The target is a lipid/polyisoprenoid-binding YceI-like domain-containing protein from Bacteroidota: MFHFIVSLLFYILVPQHDFHTSWMNLTFNEKNNQFEVSWRTDTEHLEGVLTSFSGMEIKLENTSIEDHKVLLNNYIDKNTSLLFNQQMQLLEIDVVEVTFAEVVVHFKPIKYKRKLKSVTVASTLLQLVFPNQINMVQVNYKGKMYSMLLGGSKTVEEVFLD

Our starting design was a minibinder of 69 residues: NEELEESKTDLRRAHGSLLYILLLLQDKLWMSSSGGERRDIRERIGIVERDIARVDAASARVAAALAAQ

Co-folded model of the target and the binder:
């Protein structure tokens, strides 16, 4: 009963500059009946997390990202579940953009021709290394926007569309 | 090899489903204040974690078989 109040106080009292954030965007392309999915995060945070995950020092900056795509996809598989209408969807990395500041992962589009009634995201991305990590999710579907905030005591969220 | 790739896909889906269940249980444990309920949730978490370990082991065998191709 008090967990909502405790969760709200936790987010208010923790200084904003201590939060680590990432953004997952799911945008429905009506012309092609597919979701375009991307994930954006800080380059150094991801390098540190992949180093911890793999046991090897991982540098993404100034290297061929192709050398690390399999590791990154495995990491994402171990820390993310995406469900459309309670049906599991697989995330396959297509293109990865790397700068000194951020990494943007573009996934292969996910075809979905049925009426979408719900989206569920479960995510612990980066949280093992950064306990204060917040993973934001934005879903854009047929002119409407839905948001999820995953972190702390809430690592799973479902939004209902229509 | 198509059989191995299909197995890999099936195992990735199984893992995703188990991860989803695990995180739901962990969130529920965080919110729970009843000792009996918390004990039951921890037991279910243990079962899911063992199933994840089985899926991870199977995934490693499939990955090894694909690498040998």
């Amino acid at each position: 009963m008090f967990h909502f109040i405790v969760s709200l106080l936790f987010y208010i009292l923790v200084p904003q500059h201590d939060f680590h954030t990432s953004w997952m965007n799911l945008t429905f392309n009506e012309k092609n009946n597919q979701f375009e999915v991307s994930w954006r995060t800080d380059t150094e945070h991801l390098e540190g997390v992949l180093t911890s995950f793999s046991g090897m020092e991982i540098k993404l900056e100034n290297t061929s990202i192709e050398d690390h795509k399999v590791l990154l996809n495995n990491y994402i598989d171990k820390n993310t579940s995406l469900l459309f209408n309670q049906q599991m969807q697989l995330l396959e990395i297509d293109v990865v953009e790397v700068t000194f500041a951020e990494v943007v992962v573009h996934f292969k589009p996910i075809k979905y021709k049925r009426k979408l009634k719900s989206v569920t995201v479960a995510s612990t991305l980066l949280q093992l290394v950064f306990p204060n990590q917040i993973n934001m999710v934005q879903v854009n579907y047929k002119g409407k926007m839905y948001s999820m905030l995953l972190g702390g005591s809430k690592t799973v969220e479902e939004v209902f569309l229509d | 090899n198509e059989e191995l790739e299909e197995s890999k896909t099936d195992l990735r889906r199984a893992h995703g489903s188990l991860l989803y269940i695990l995180l739901l249980l962990q969130d529920k444990l965080w919110m729970s204040s009843s000792g009996g309920e918390r004990r039951d949730i921890r037991e279910r978490i243990g079962i899911v974690e063992r199933d994840i370990a089985r899926v991870d082991a199977a995934s490693a065998r499939v990955a090894a078989a694909l690498a040998a191709q």

Let's begin with the site. The binder's first helix lay across the target's strands, around Ser81, Leu83, Thr120 and Ala122. At one end it met the target's acidic Asp77 and Glu92, and at the other, the stretch from Ser153 to Val156. The second helix reached the target's Lys78. Every structure here came from a model, and every effect on binding was predicted by scoring those structures, with nothing measured.

Each design was made from the best one so far, which I'll call the parent.

## Design 1: E43R

E43R reversed a charge on the binder's second helix, where Glu43 had no consistent contact with the target. The result was a large predicted loss, and the variant could not be placed reliably on the target. The contacts don't explain this one.

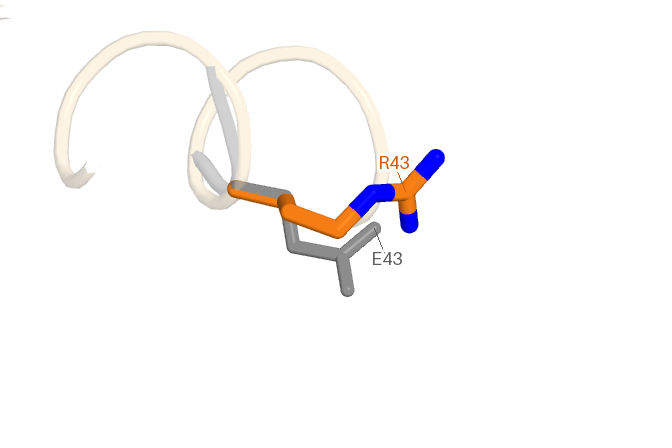
E43R overlaid on the parent's pose, with the old side chain gray and the new one orange; target residues, blue in the close-ups, are too distant to appear here. These views use one predicted model apiece and draw its polar contacts as dashes; some don't hold up in repeat predictions, and the text doesn't count them.

## Design 2: S17M and D27Q

Here S17M came with D27Q. The binder's Ser17 only grazed the target's Met88, while its Asp27 rested against target residues Lys154 and Thr155, hydrogen bonding to Thr155 and to the backbone of Thr155 and Val156. Predicted binding was reduced, and no dependable pose emerged. A short carboxylate may suit that backbone better than a longer, neutral amide, though the methionine could share the blame.

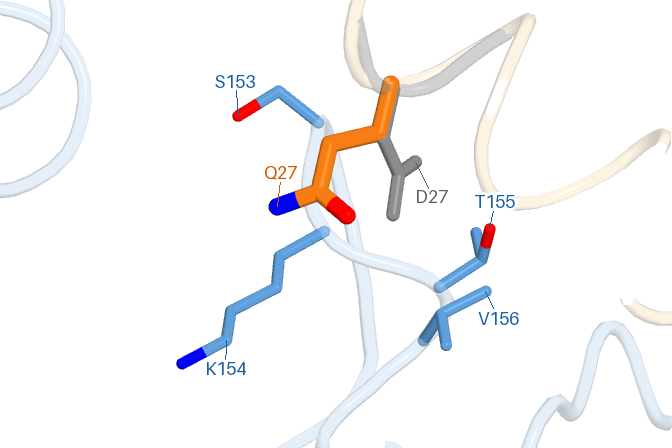
D27Q overlaid on the parent's pose, beside target residues Ser153 to Val156.

## Design 3: L23V and W30F

This design combined L23V and W30F. The binder's Leu23 sat against the target's Ala122, Ser123, Thr124 and Thr155, and its Trp30 touched and hydrogen bonded to the target's Ser153. The pair made a far poorer predicted binder, with an uncertain placement. Both side chains shrank, so lost packing is plausible, but this comparison cannot separate them.

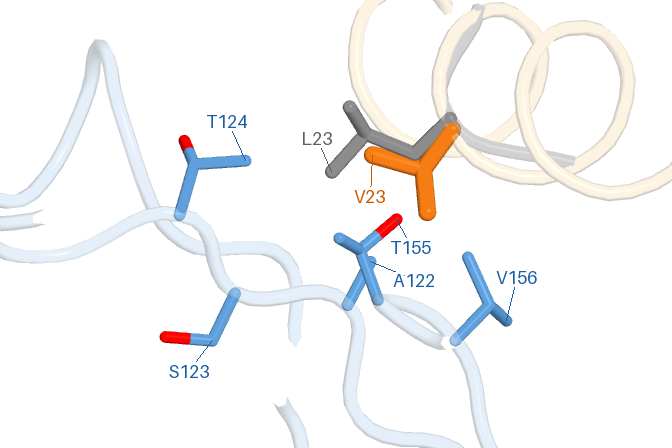
L23V overlaid on the parent's pose, near the target's Ala122, Ser123, Thr124 and Thr155.

## Design 4: R13Y

R13Y replaced a binder arginine that lay against the target's Met88 and Leu90. Predicted affinity was much higher, and this design became the parent. The tyrosine touched the same residues, so why the gain? Methionine and leucine are nonpolar, and an aromatic ring probably covers them better than a flexible, charged side chain does.

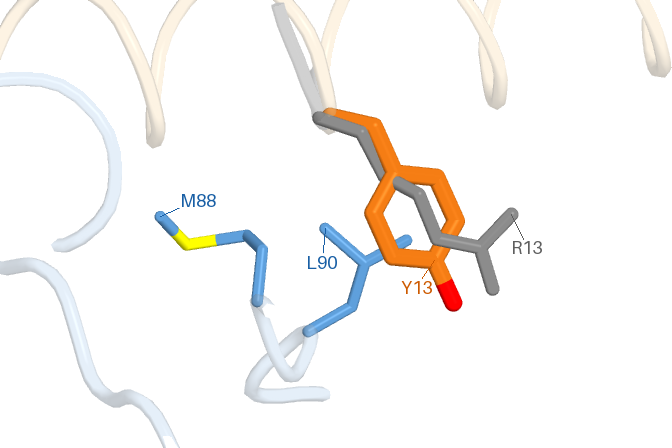
R13Y beside the target's Met88 and Leu90.

## Design 5: L19V and D27K

L19V shortened a binder leucine that contacted the target's Asn79 and Thr80, and D27K reversed the charge facing the target's Lys154 to Val156. Predicted binding fell sharply, leaving no trustworthy pose. Lysine's side chain cannot accept hydrogen bonds as aspartate's does, and the target's Lys154 might repel it. The valine may have given up packing as well.

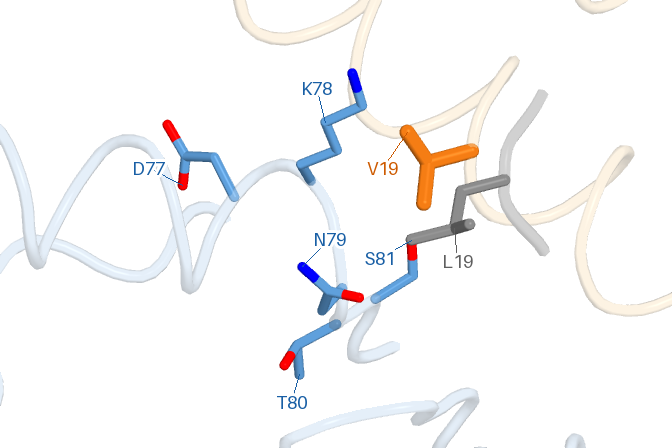
L19V with target residues Asp77 to Ser81.

## Design 6: L23V

Now take L23V alone, at the binder leucine lying between the target's Ala122 to Thr124 and its Thr155. By the score, this was far inferior to the parent. Valine kept the target's Ala122 and Thr155 and picked up Val156, but no longer reached Ser123 or Thr124. The binder's Asp27 also lost its packing against the target's Thr155. Leucine's length and shape seem to fill this spot and help seat the next turn of helix.

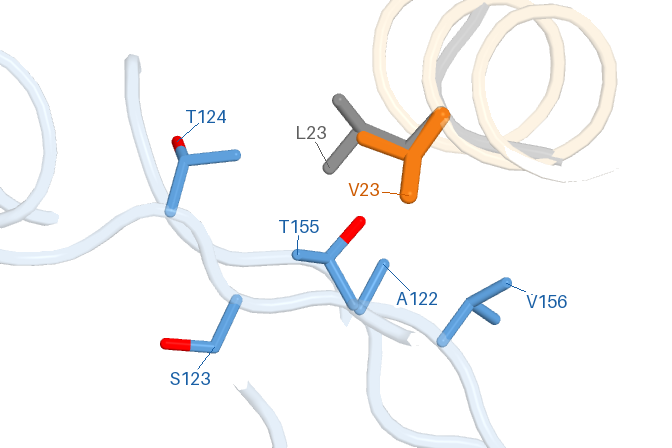
L23V among the target's Ala122, Ser123, Thr124, Thr155 and Val156.

## Design 7: L19N and L24M

L19N and L24M changed the binder's leucines facing, respectively, the target's Asn79 and Thr80 and its Val156. Together they brought a large predicted loss. The methionine still touched Val156, while the asparagine traded the old packing for a hydrogen bond to the target's Ser81. The binder's Leu23 also lost contact with the target's Thr155. The new bond probably did not repay the missing nonpolar surface, although neither change was tested alone.

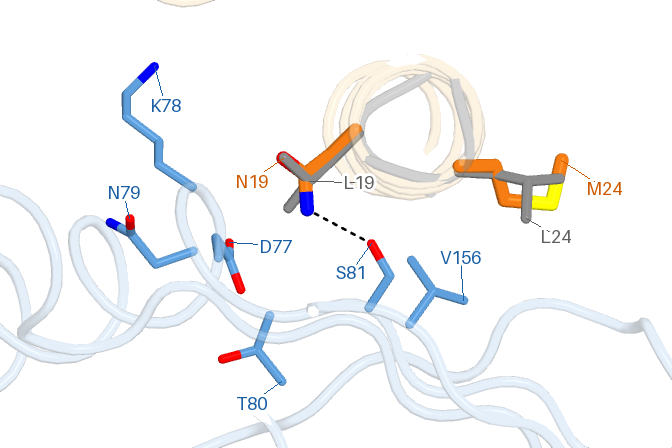
L19N and L24M with target residues Asp77 to Ser81 and Val156.

## Design 8: R12F

R12F put a ring in place of the binder's Arg12. On the target, that arginine formed salt bridges with Asp77 and Glu92, leaned on Leu90 and hydrogen bonded to the backbone of Leu91. Predicted affinity was much lower, and the binder's position became uncertain. Phenylalanine offers neither the charge nor the hydrogen bond, which likely explains it. Notice the contrast with binder position 13: neighboring arginines faced quite different chemistry.

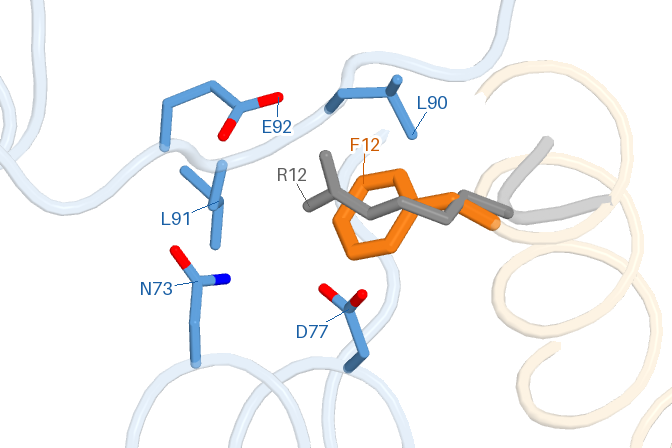
R12F overlaid on the parent's pose, near the target's Asp77, Leu90, Leu91 and Glu92.

## Design 9: M31E and S59Q

M31E and S59Q changed one residue on each binder helix, neither in regular contact with the target. Predicted binding improved, and both changes passed into the new parent. The binder's Gln59 now hydrogen bonded to the target's Lys78, while its Glu31 still had no steady partner. Glutamine's longer reach is an appealing explanation, but we can't exclude an indirect contribution from the glutamate.

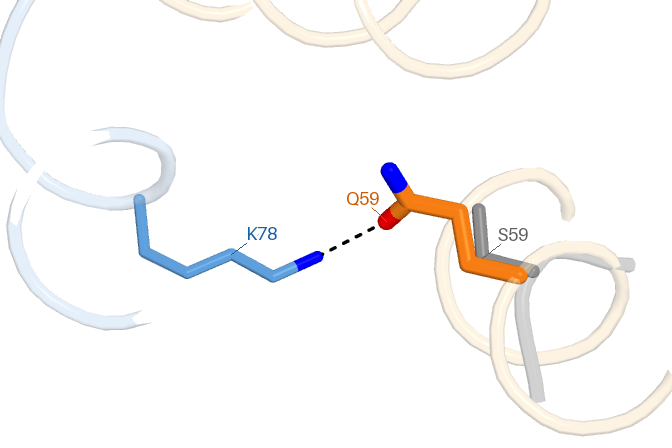
S59Q beside the target's Lys78.

## Design 10: Y20F and L23Y

Y20F removed the hydroxyl from the binder's Tyr20, which lay on the target's Leu83, Thr120 and Val156. L23Y enlarged the leucine that, in this parent, touched the target's Ala122, Thr124 and Thr155. This was a much poorer predicted binder, without a convincing pose. Tyrosine may be too bulky at position 23, where valine seemed too short, though the missing hydroxyl at position 20 could matter too.

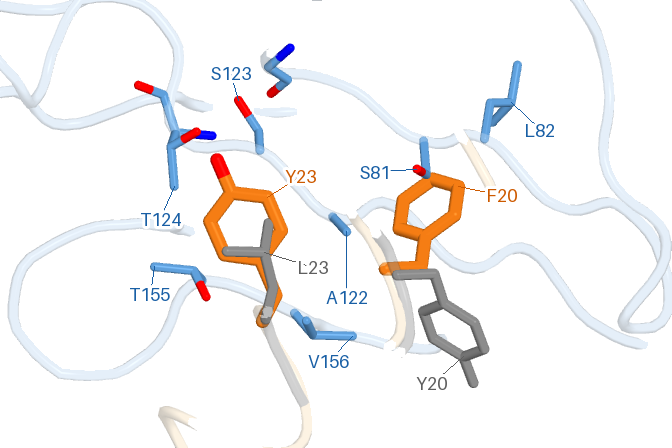
Y20F and L23Y overlaid on the parent's pose, with target residues including Ser81, Ala122, Thr124 and Val156.

## Design 11: D56E

D56E lengthened the binder's Asp56, the salt bridge partner of the target's Lys78, by one carbon. Predicted binding was greatly reduced, and the complex could not be modelled with confidence. Since the charge stayed the same, I would infer that geometry matters here, with aspartate holding its carboxylate at a more suitable distance.

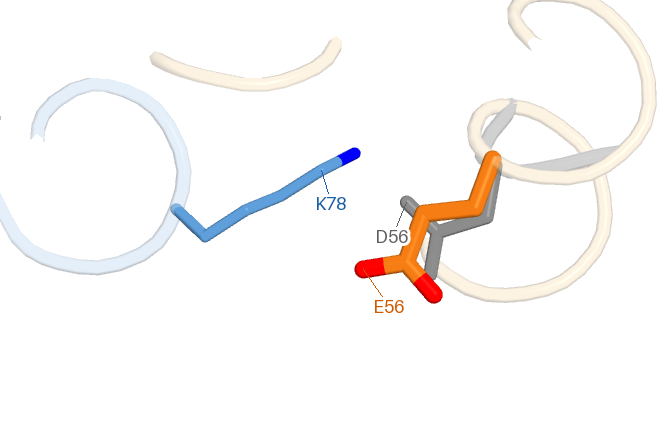
D56E overlaid on the parent's pose, beside the target's Lys78.

## Design 12: D27L

D27L replaced the binder aspartate that hydrogen bonded to the target's Thr155 and Val156. The predicted loss was large, and no reliable pose remained. Leucine branches much as aspartate does, but its side chain makes no hydrogen bonds. This isolated change suggests that the position depends on polar chemistry as well as filled space.

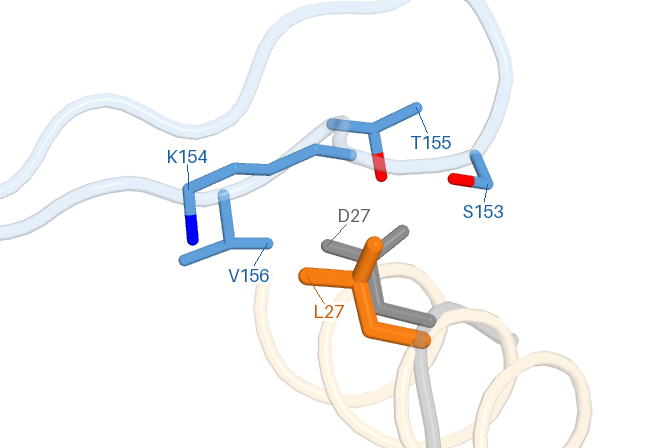
D27L overlaid on the parent's pose, beside target residues Ser153 to Val156.

## Design 13: S7A and W30A

S7A and W30A put alanines into the first helix. The binder's Ser7 had no lasting target contact, and its Trp30 rested against the target's Ser153. The design was superior by the score and became the parent, with both changes kept. The binder's Ala7 still had no steady partner, and its Ala30 only brushed Ser153, so the contacts don't account for the gain. Alanine favors helices, which might have helped at either position.

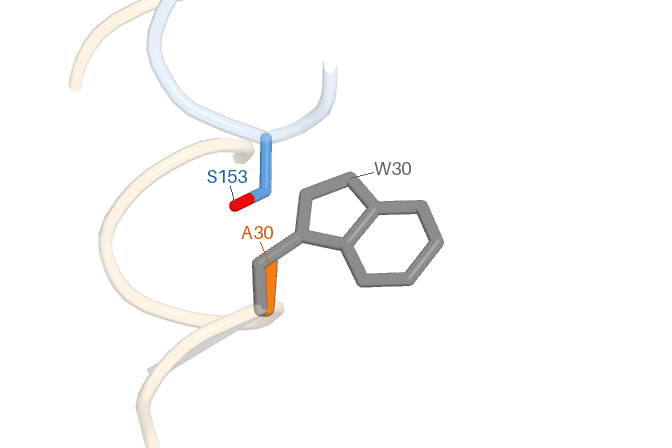
W30A beside the target's Ser153.

## Design 14: R12D and Y20V

R12D changed the binder arginine bridging the target's Asp77 and Glu92, and Y20V changed the tyrosine covering the target's Leu83, Thr120 and Val156. Predicted affinity dropped steeply, and the placement was unreliable. An acid facing acids should be repelled, and valine probably leaves much of the strand surface uncovered. Either could have driven the loss.

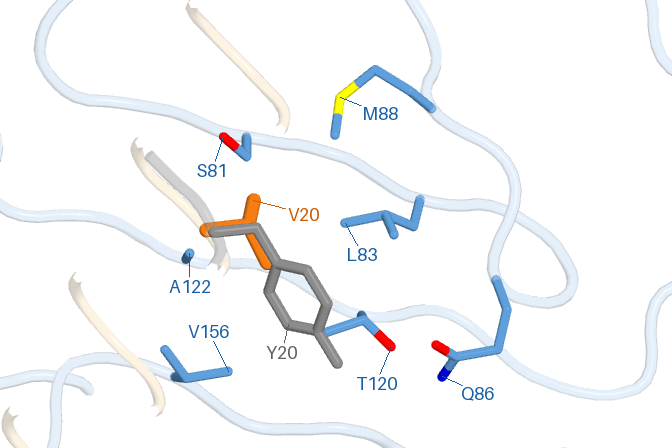
Y20V overlaid on the parent's pose, with target residues including Leu83, Thr120 and Val156.

## Design 15: Y20Q

Y20Q altered only the binder's ring over the target's Leu83, Thr120 and Val156. It proved far inferior by the score, with no well-defined pose. Glutamine can hydrogen bond, as tyrosine can, but lacks the broad, flat face that this largely nonpolar patch appears to prefer.

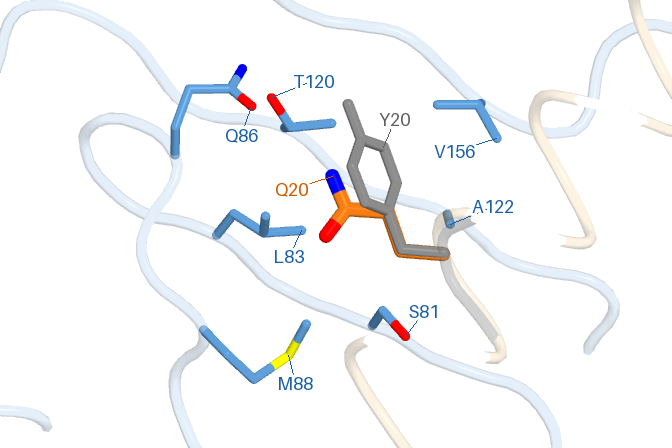
Y20Q overlaid on the parent's pose, near the target's Ser81, Leu83, Thr120 and Val156.

## Design 16: R12F and D27L

R12F and D27L replaced the binder's links to the target's Asp77 and Glu92 at one end of the site and to Thr155 and Val156 at the other. Predicted binding was again much reduced, and the pose was in doubt. Each change had been costly alone, and added nonpolar surface apparently could not stand in for those polar interactions.

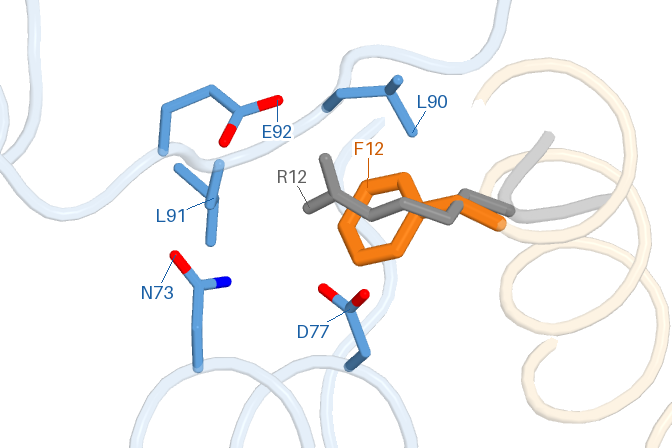
R12F overlaid on the parent's pose, with the target's Asn73, Asp77 and Leu90 to Glu92.

## What this target wants

The best of the series was design 13, a far better predicted binder than the start, with a confidently modelled interface. It carried S7A, R13Y, W30A, M31E and S59Q: NEELEEAKTDLRYAHGSLLYILLLLQDKLAESSSGGERRDIRERIGIVERDIARVDAAQARVAAALAAQ

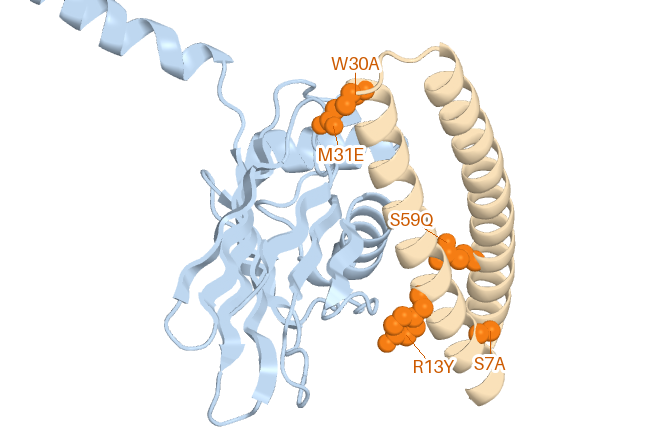
The whole final complex, with the target pale blue, the binder pale orange and the side chains that differ from the start as orange spheres.

The predictions favor a helix with a largely nonpolar middle and a polar anchor at each end. On the binder, those anchors are Arg12, facing the target's Asp77 and Glu92, and Asp27, facing the backbone of the target's Thr155 and Val156.

Between them, the predictions favor tyrosine at binder position 13 over the target's Met88 and Leu90, tyrosine at 20 over its Leu83, Thr120 and Val156, and leucine at 23 against its Ala122 and Thr124. The binder's Leu19 and Leu24 also look worth keeping, though they were changed only in pairs. Its His15 and Gly16 contacted the target but were never varied.

On the second helix, the predictions favor Asp56 against the target's Lys78, possibly helped by glutamine at 59. The binder's large ring at 30 appeared dispensable, at least alongside S7A.

As for what to avoid in the binder, the predictions argue against nonpolar replacements at 12 or 27, losing the ring at 20, shortening the leucine at 23 and lengthening the acid at 56. They also disfavor arginine at 43, a reminder that a position with no steady target contact can still matter.